User: A tyrosine in a loop near the target's N-terminus marks this site, beside a helix lined with leucines and isoleucines. The target is an H-type lectin domain.

Target: MSAKTPRYQIEYPTISDRVADAPAINQRQSQKIEELLTRIINSRQQGRVALGQYQPNQSYSAKVTFTRPFRKTPNIAVSCSNQRLRLAIYDVSASGFTYFCWNDTNAPNDASAYFDWIGSIDEFND

Starting minibinder: SVKKIKELKKEVLLFIEGNYKYLQYLKDNPDEYGVTKEEVDAMKKYNKPKNDITLDILNELIKDYQ

Predicted complex (target, then binder):
Amino acid sequence: MSAKTPRYQIEYPTISDRVADAPAINQRQSQKIEELLTRIINSRQQGRVALGQYQPNQSYSAKVTFTRPFRKTPNIAVSCSNQRLRLAIYDVSASGFTYFCWNDTNAPNDASAYFDWIGSIDEFND
Amino acid sequence: SVKKIKELKKEVLLFIEGNYKYLQYLKDNPDEYGVTKEEVDAMKKYNKPKNDITLDILNELIKDYQ
């Protein structure tokens, strides 16, 4: 009878297993490892969105679509490069999010402005 | 999270040890299981690259997530 690791249930053989069954046990082990690694690798994405120049009180809203959908709704953290721009994130889903950007100052911002985002899910706690 | 990747690495090390103990038991008891040294050595040769690649990926993920 094969054994499994406590948390991730990775199968491995024991002395009670038949040699004839060892290839199948190893195949299930390899499939489980690939499943777990794939889930970890796909649990985080990141990107950068160019914002450009906004005039005083100008605002803009647009959708960011993830290159690959998350398995579930991610947590999104953002960082804006420019002190004149206010940024809000909403309508977050497995496929993307919407941002709202607004210049609430009395002068235009530099055209090189952008924001960075990191999306993540906790693959193993649901 | 880096904590969960480290926990997965710990369990990969657990099953690597389990595979080793099983193969060592086969090698020490060939008549009981009807195996040859060559068959056990082939099983070891099959497992080593899988184990090495898996640990390399996990180590890289831990480095990237820190």

How should I read the effects of substitutions?

Expert: Structures and binding effects alike are computed, so treat them as plausible estimates rather than measurements. Each mutant is made from, and compared with, the current lead.

User: Binder Y65 lies against target R44 and hydrogen-bonds to the I40 backbone. What does Y65->R do?

Expert: Predicted binding is improved, and this becomes the current lead. Arginine keeps both contacts, rests on target I40 and hydrogen-bonds to S43, which may outweigh repulsion from R44.

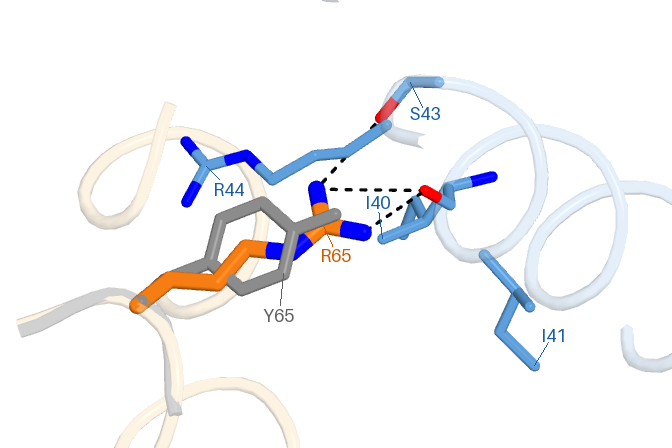
Y65->R near target I40, S43 and R44, with the old side chain gray, the new one orange and target residues blue. Here and below, any dashes link polar atoms that lie close in one sampled model; the text goes by what most predictions agree on, which may be fewer bonds.

User: And E11->W? Binder E11 hydrogen-bonds to target T5 and the backbone of R7 and Y8, that loop tyrosine.

Expert: Predicted affinity falls sharply, and no reliable binding arrangement emerges. Tryptophan probably cannot replace a carboxylate that accepts hydrogen bonds from the loop.

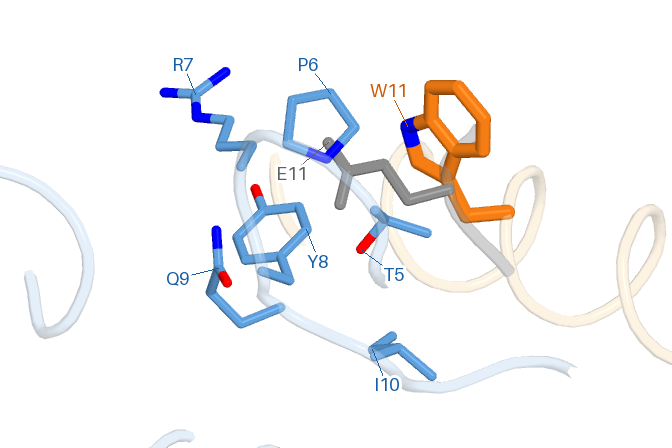
E11->W beside target T5, R7 and Y8.

User: What about F15->R, where the binder's ring touches target I10, Y12, Q29 and I33?

Expert: It comes out behind in the prediction. Arginine hydrogen-bonds to Q29 but loses I33, and binder K50 and T54 lose contacts too. This largely nonpolar patch seems to prefer a hydrophobic ring.

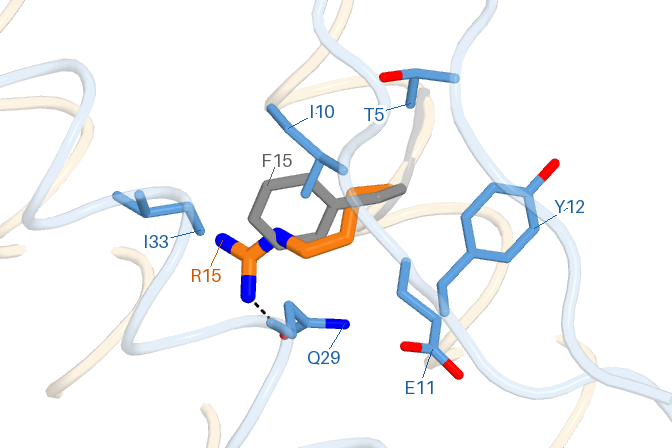
F15->R among target I10, Y12, Q29 and I33.

User: Binder L58, in the second helix, meets target L37. How does L58->Y fare?

Expert: The predicted effect is strongly negative. The binder's placement becomes uncertain, perhaps because tyrosine is too bulky to fit between the helices.

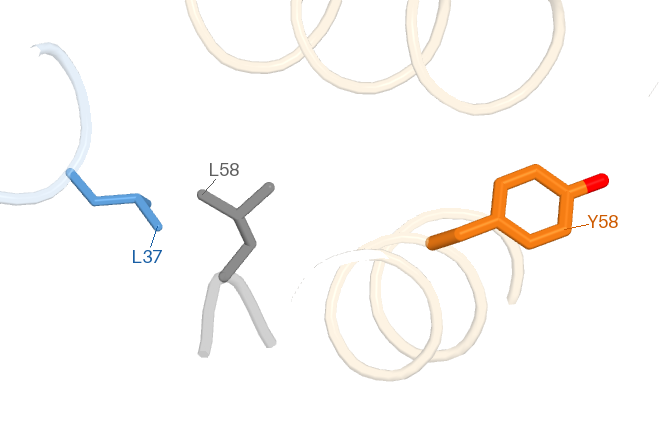
L58->Y overlaid on the earlier pose, beside target L37.

User: Binder K50 hydrogen-bonds to target N26 and Q29. What happens with K50->E?

Expert: Predicted binding is essentially unchanged, so lysine stays. Glutamate finds no lasting partner, but binder K48 gains a hydrogen bond to target S30, possibly compensating.

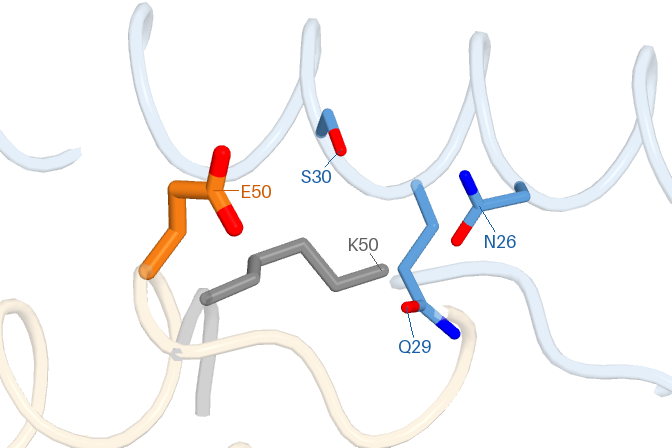
K50->E near target N26, Q29 and S30.

User: What of L8->H? That binder leucine nestles against target Y8 and L36.

Expert: It is expected to hurt badly, leaving no dependable pose. Polar histidine presumably suits this hydrophobic spot poorly.

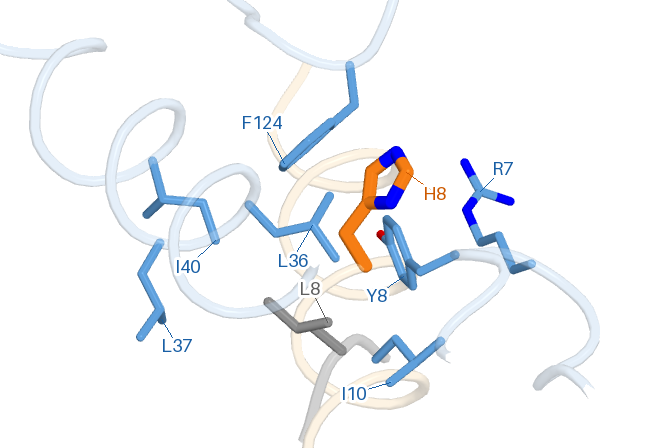
L8->H superimposed on the earlier pose, near target Y8, L36 and I40.

User: Consider K4->S + E11->H. Binder K4 forms a salt bridge with target D122 and contacts Y8, F124 and N125, while binder E11 holds the target loop.

Expert: This mutant comes out far behind in the prediction, with no clear placement. Losing the glutamate's hydrogen bonds is a plausible cause, though the two effects cannot be separated.

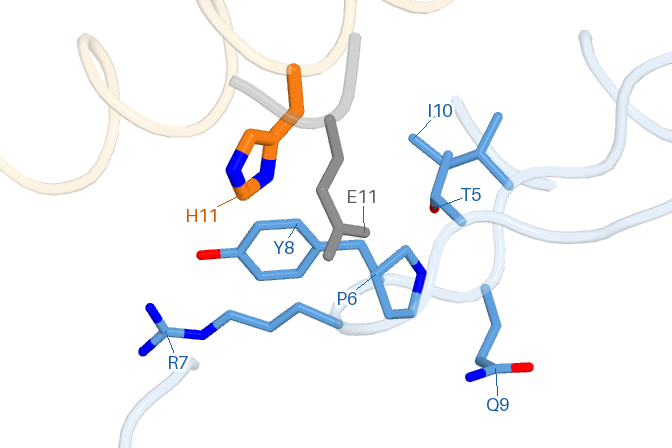
E11->H beside target T5, R7 and Y8.

User: And I5->T + E11->L? Binder I5 touches target I40, and E11 is that same loop contact.

Expert: Predicted binding is greatly reduced, and the pose is unresolved. Threonine may contribute, but every mutant lacking binder E11 fares similarly, suggesting that the carboxylate matters.

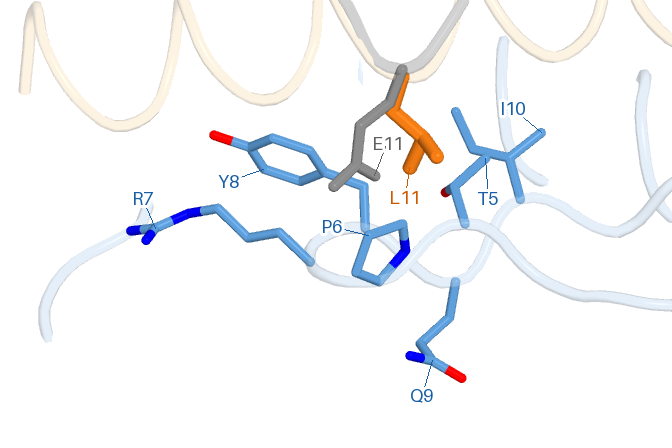
E11->L placed on the earlier pose, beside target T5, R7 and Y8.

User: In the binder's loop, Y33 touches target V19 and hydrogen-bonds to the I15 backbone. What does Y33->F change?

Expert: The predicted effect is about neutral, and it is not kept. The ring still meets V19, so the lost hydrogen bond appears dispensable.

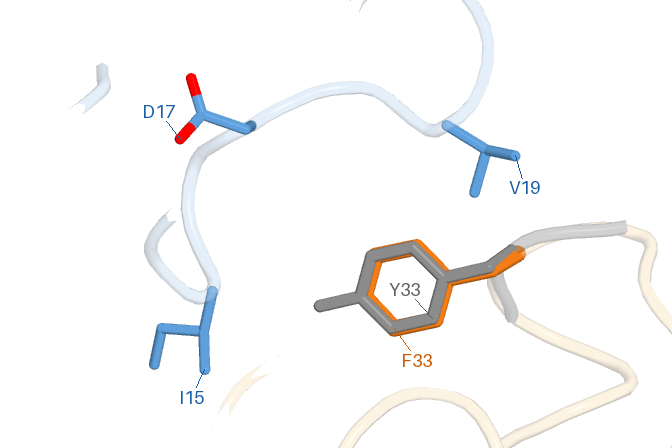
Y33->F near target I15 and V19.

User: Binder N19 hydrogen-bonds to target Q29. How about N19->D?

Expert: Predicted affinity rises, making this the current lead. Aspartate keeps that bond, and binder Y22 gains one to the target's D17 backbone, although binder T54 and L61 lose some packing. A charged acceptor may hold the glutamine's amide more firmly.

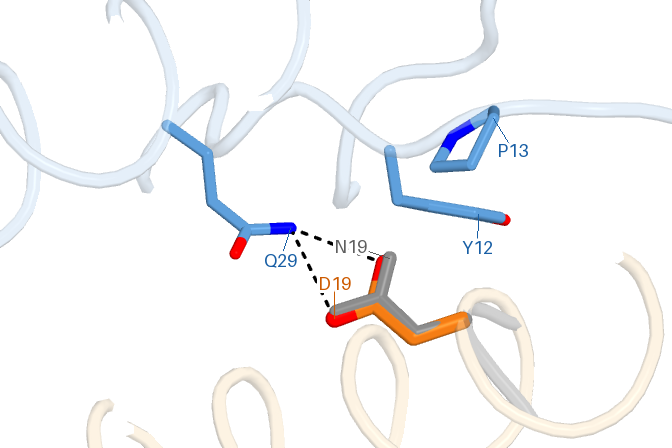
N19->D near target Y12, P13 and Q29.

User: What about Y46->E, where the binder only grazes target N26?

Expert: Predicted affinity holds roughly steady, and the current lead stands. Glutamate makes no persistent contact, as might be expected at the interface's edge.

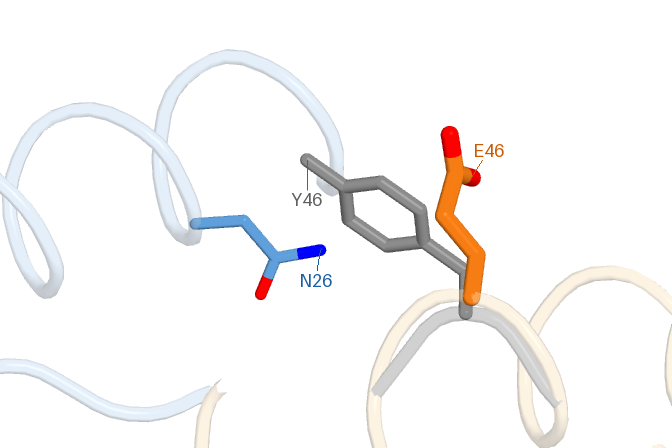
Y46->E beside target N26.

User: How does F15->N + Y25->W do? Binder F15 covers the patch around target Y12 and I33, and binder Y25 touches target I15.

Expert: The predicted effect is negative. Tryptophan retains I15, while asparagine hydrogen-bonds to target Q29 but gives up Y12 and I33. As with arginine there, lost hydrophobic packing is a likely cause, though tryptophan could share the blame.

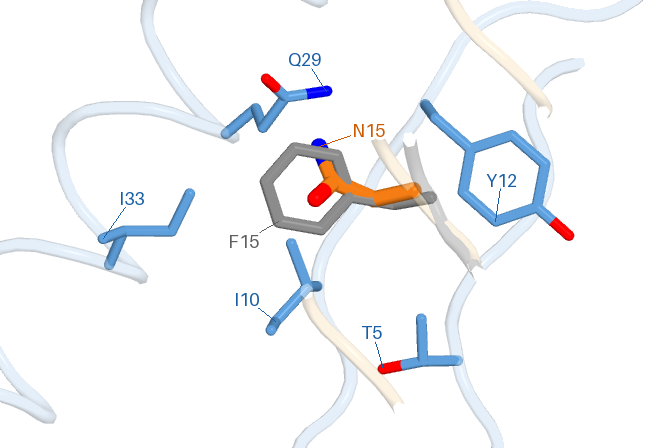
F15->N among target I10, Y12, Q29 and I33.

User: And G18->K + P30->L? Binder G18 scarcely reaches target Y12 and P13, and binder P30 has no stable contact.

Expert: They come out about level in the prediction, so the pair is not adopted. Lysine lies against Y12, apparently for little net gain, and leucine stays off the target.

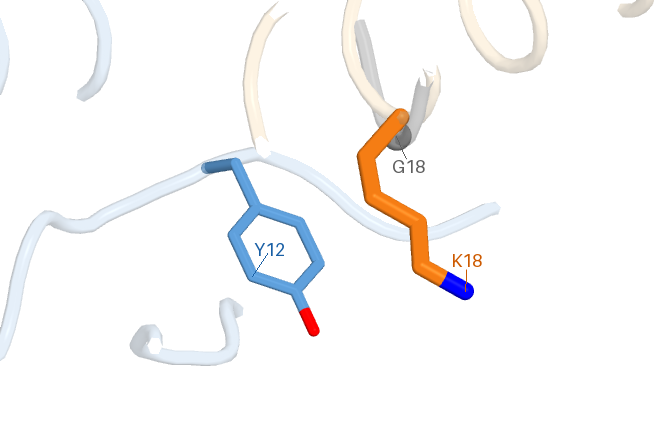
G18->K beside target Y12.

User: Binder L8 sits against target Y8 and L36, and binder L26 against target V19. What comes of L8->E + L26->G?

Expert: Predicted affinity falls steeply, and the binder cannot be placed with confidence. A charge in the hydrophobic spot is a likely cause, in keeping with L8->H. Glycine may add to it by removing the V19 contact and loosening the binder's first helix.

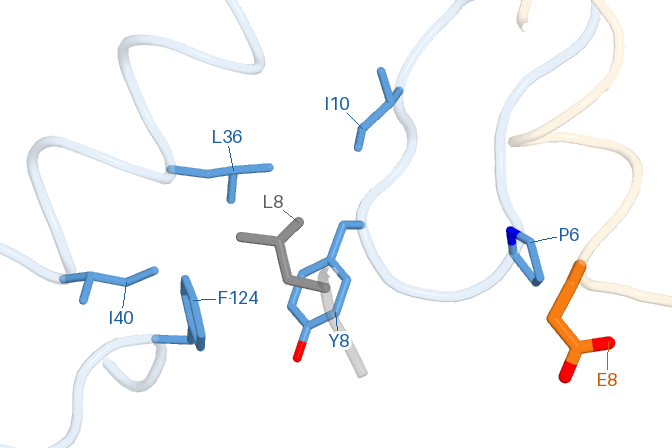
L8->E overlaid on the earlier pose, near target Y8, L36 and I40.

User: What about K4->D + G18->K? Binder K4 pairs with target D122, touches F124 and bonds to Y8 through backbone, while binder G18 skims target Y12 and P13.

Expert: The pair is expected to help, and joins the current lead. Aspartate keeps the Y8 bond, forms a salt bridge with target R7 and hydrogen-bonds to N125, despite D122's like charge nearby. Lysine again meets Y12. Since the other G18->K mutant is about neutral, the R7 pairing may explain the gain, but K4->D is not tested alone.

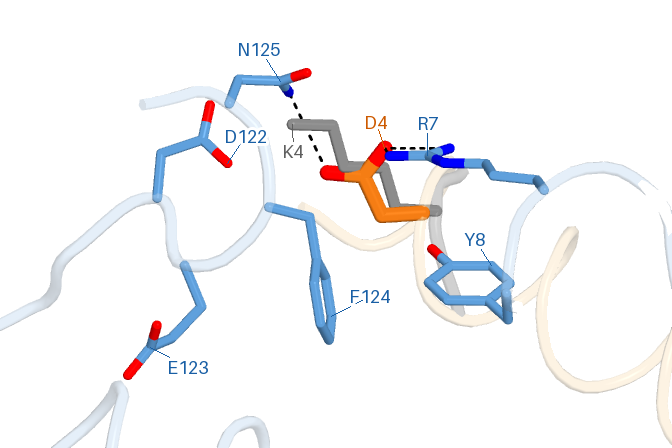
K4->D near target R7, Y8, D122 and N125.

User: And L26->I, where the binder's leucine rests on target V19?

Expert: Predicted binding is about unchanged, so leucine stays. Isoleucine also meets V19, suggesting that either hydrophobic shape serves. Elsewhere, binder Y22 picks up a hydrogen bond to the target's D17 backbone, while binder D4 loses its bond to target N125.

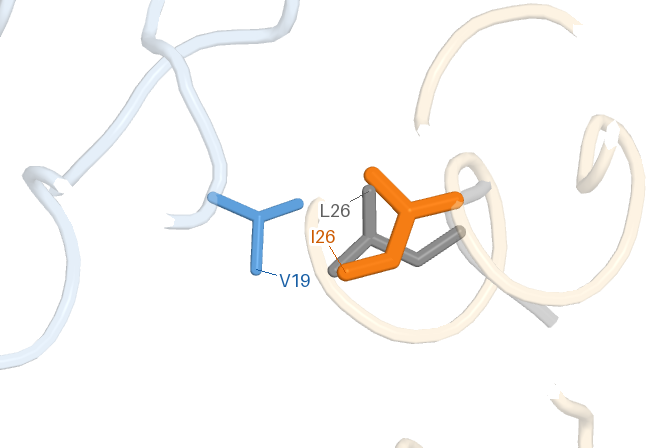
L26->I beside target V19.

User: Which design comes out best overall?

Expert: The one carrying K4->D + G18->K + N19->D + Y65->R. Its predicted binding is greatly improved over the start, and its interface is modelled with confidence.

Final minibinder: SVKDIKELKKEVLLFIEKDYKYLQYLKDNPDEYGVTKEEVDAMKKYNKPKNDITLDILNELIKDRQ

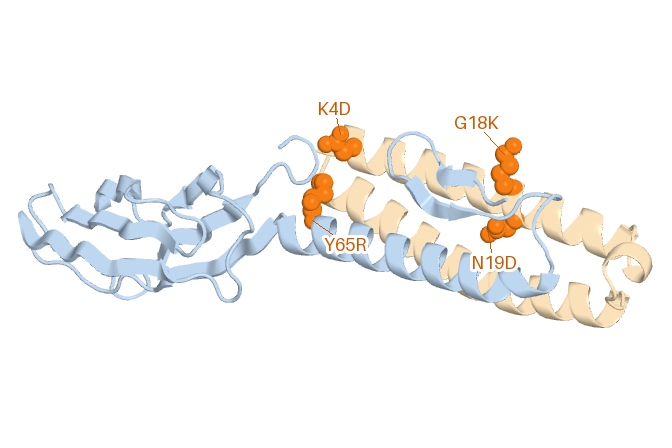
The whole final complex, with the target pale blue, the binder pale orange and side chains that differ from the start as orange spheres.

User: What does this target want from a binder?

Expert: The predictions favor a first helix with leucine at binder position 8 against target Y8 and L36, glutamate at 11 to hydrogen-bond to the target's N-terminal loop, and phenylalanine at 15 over target I10, Y12 and I33. On the second helix, they favor leucine at 58 against target L37, within a hydrophobic row that includes binder I57 and L61.

Around that core, they favor aspartate at binder position 19 facing target Q29, arginine at 65 reaching target I40 and S43, and, as a pair, aspartate at 4 beside target R7 with lysine at 18 on target Y12. Binder positions 26 and 33 tolerate conservative substitutions, and 46 and 50 tolerate glutamate. The predictions argue against replacing binder E11, putting polar or charged side chains at 8 or 15, and adding a bulky ring at 58.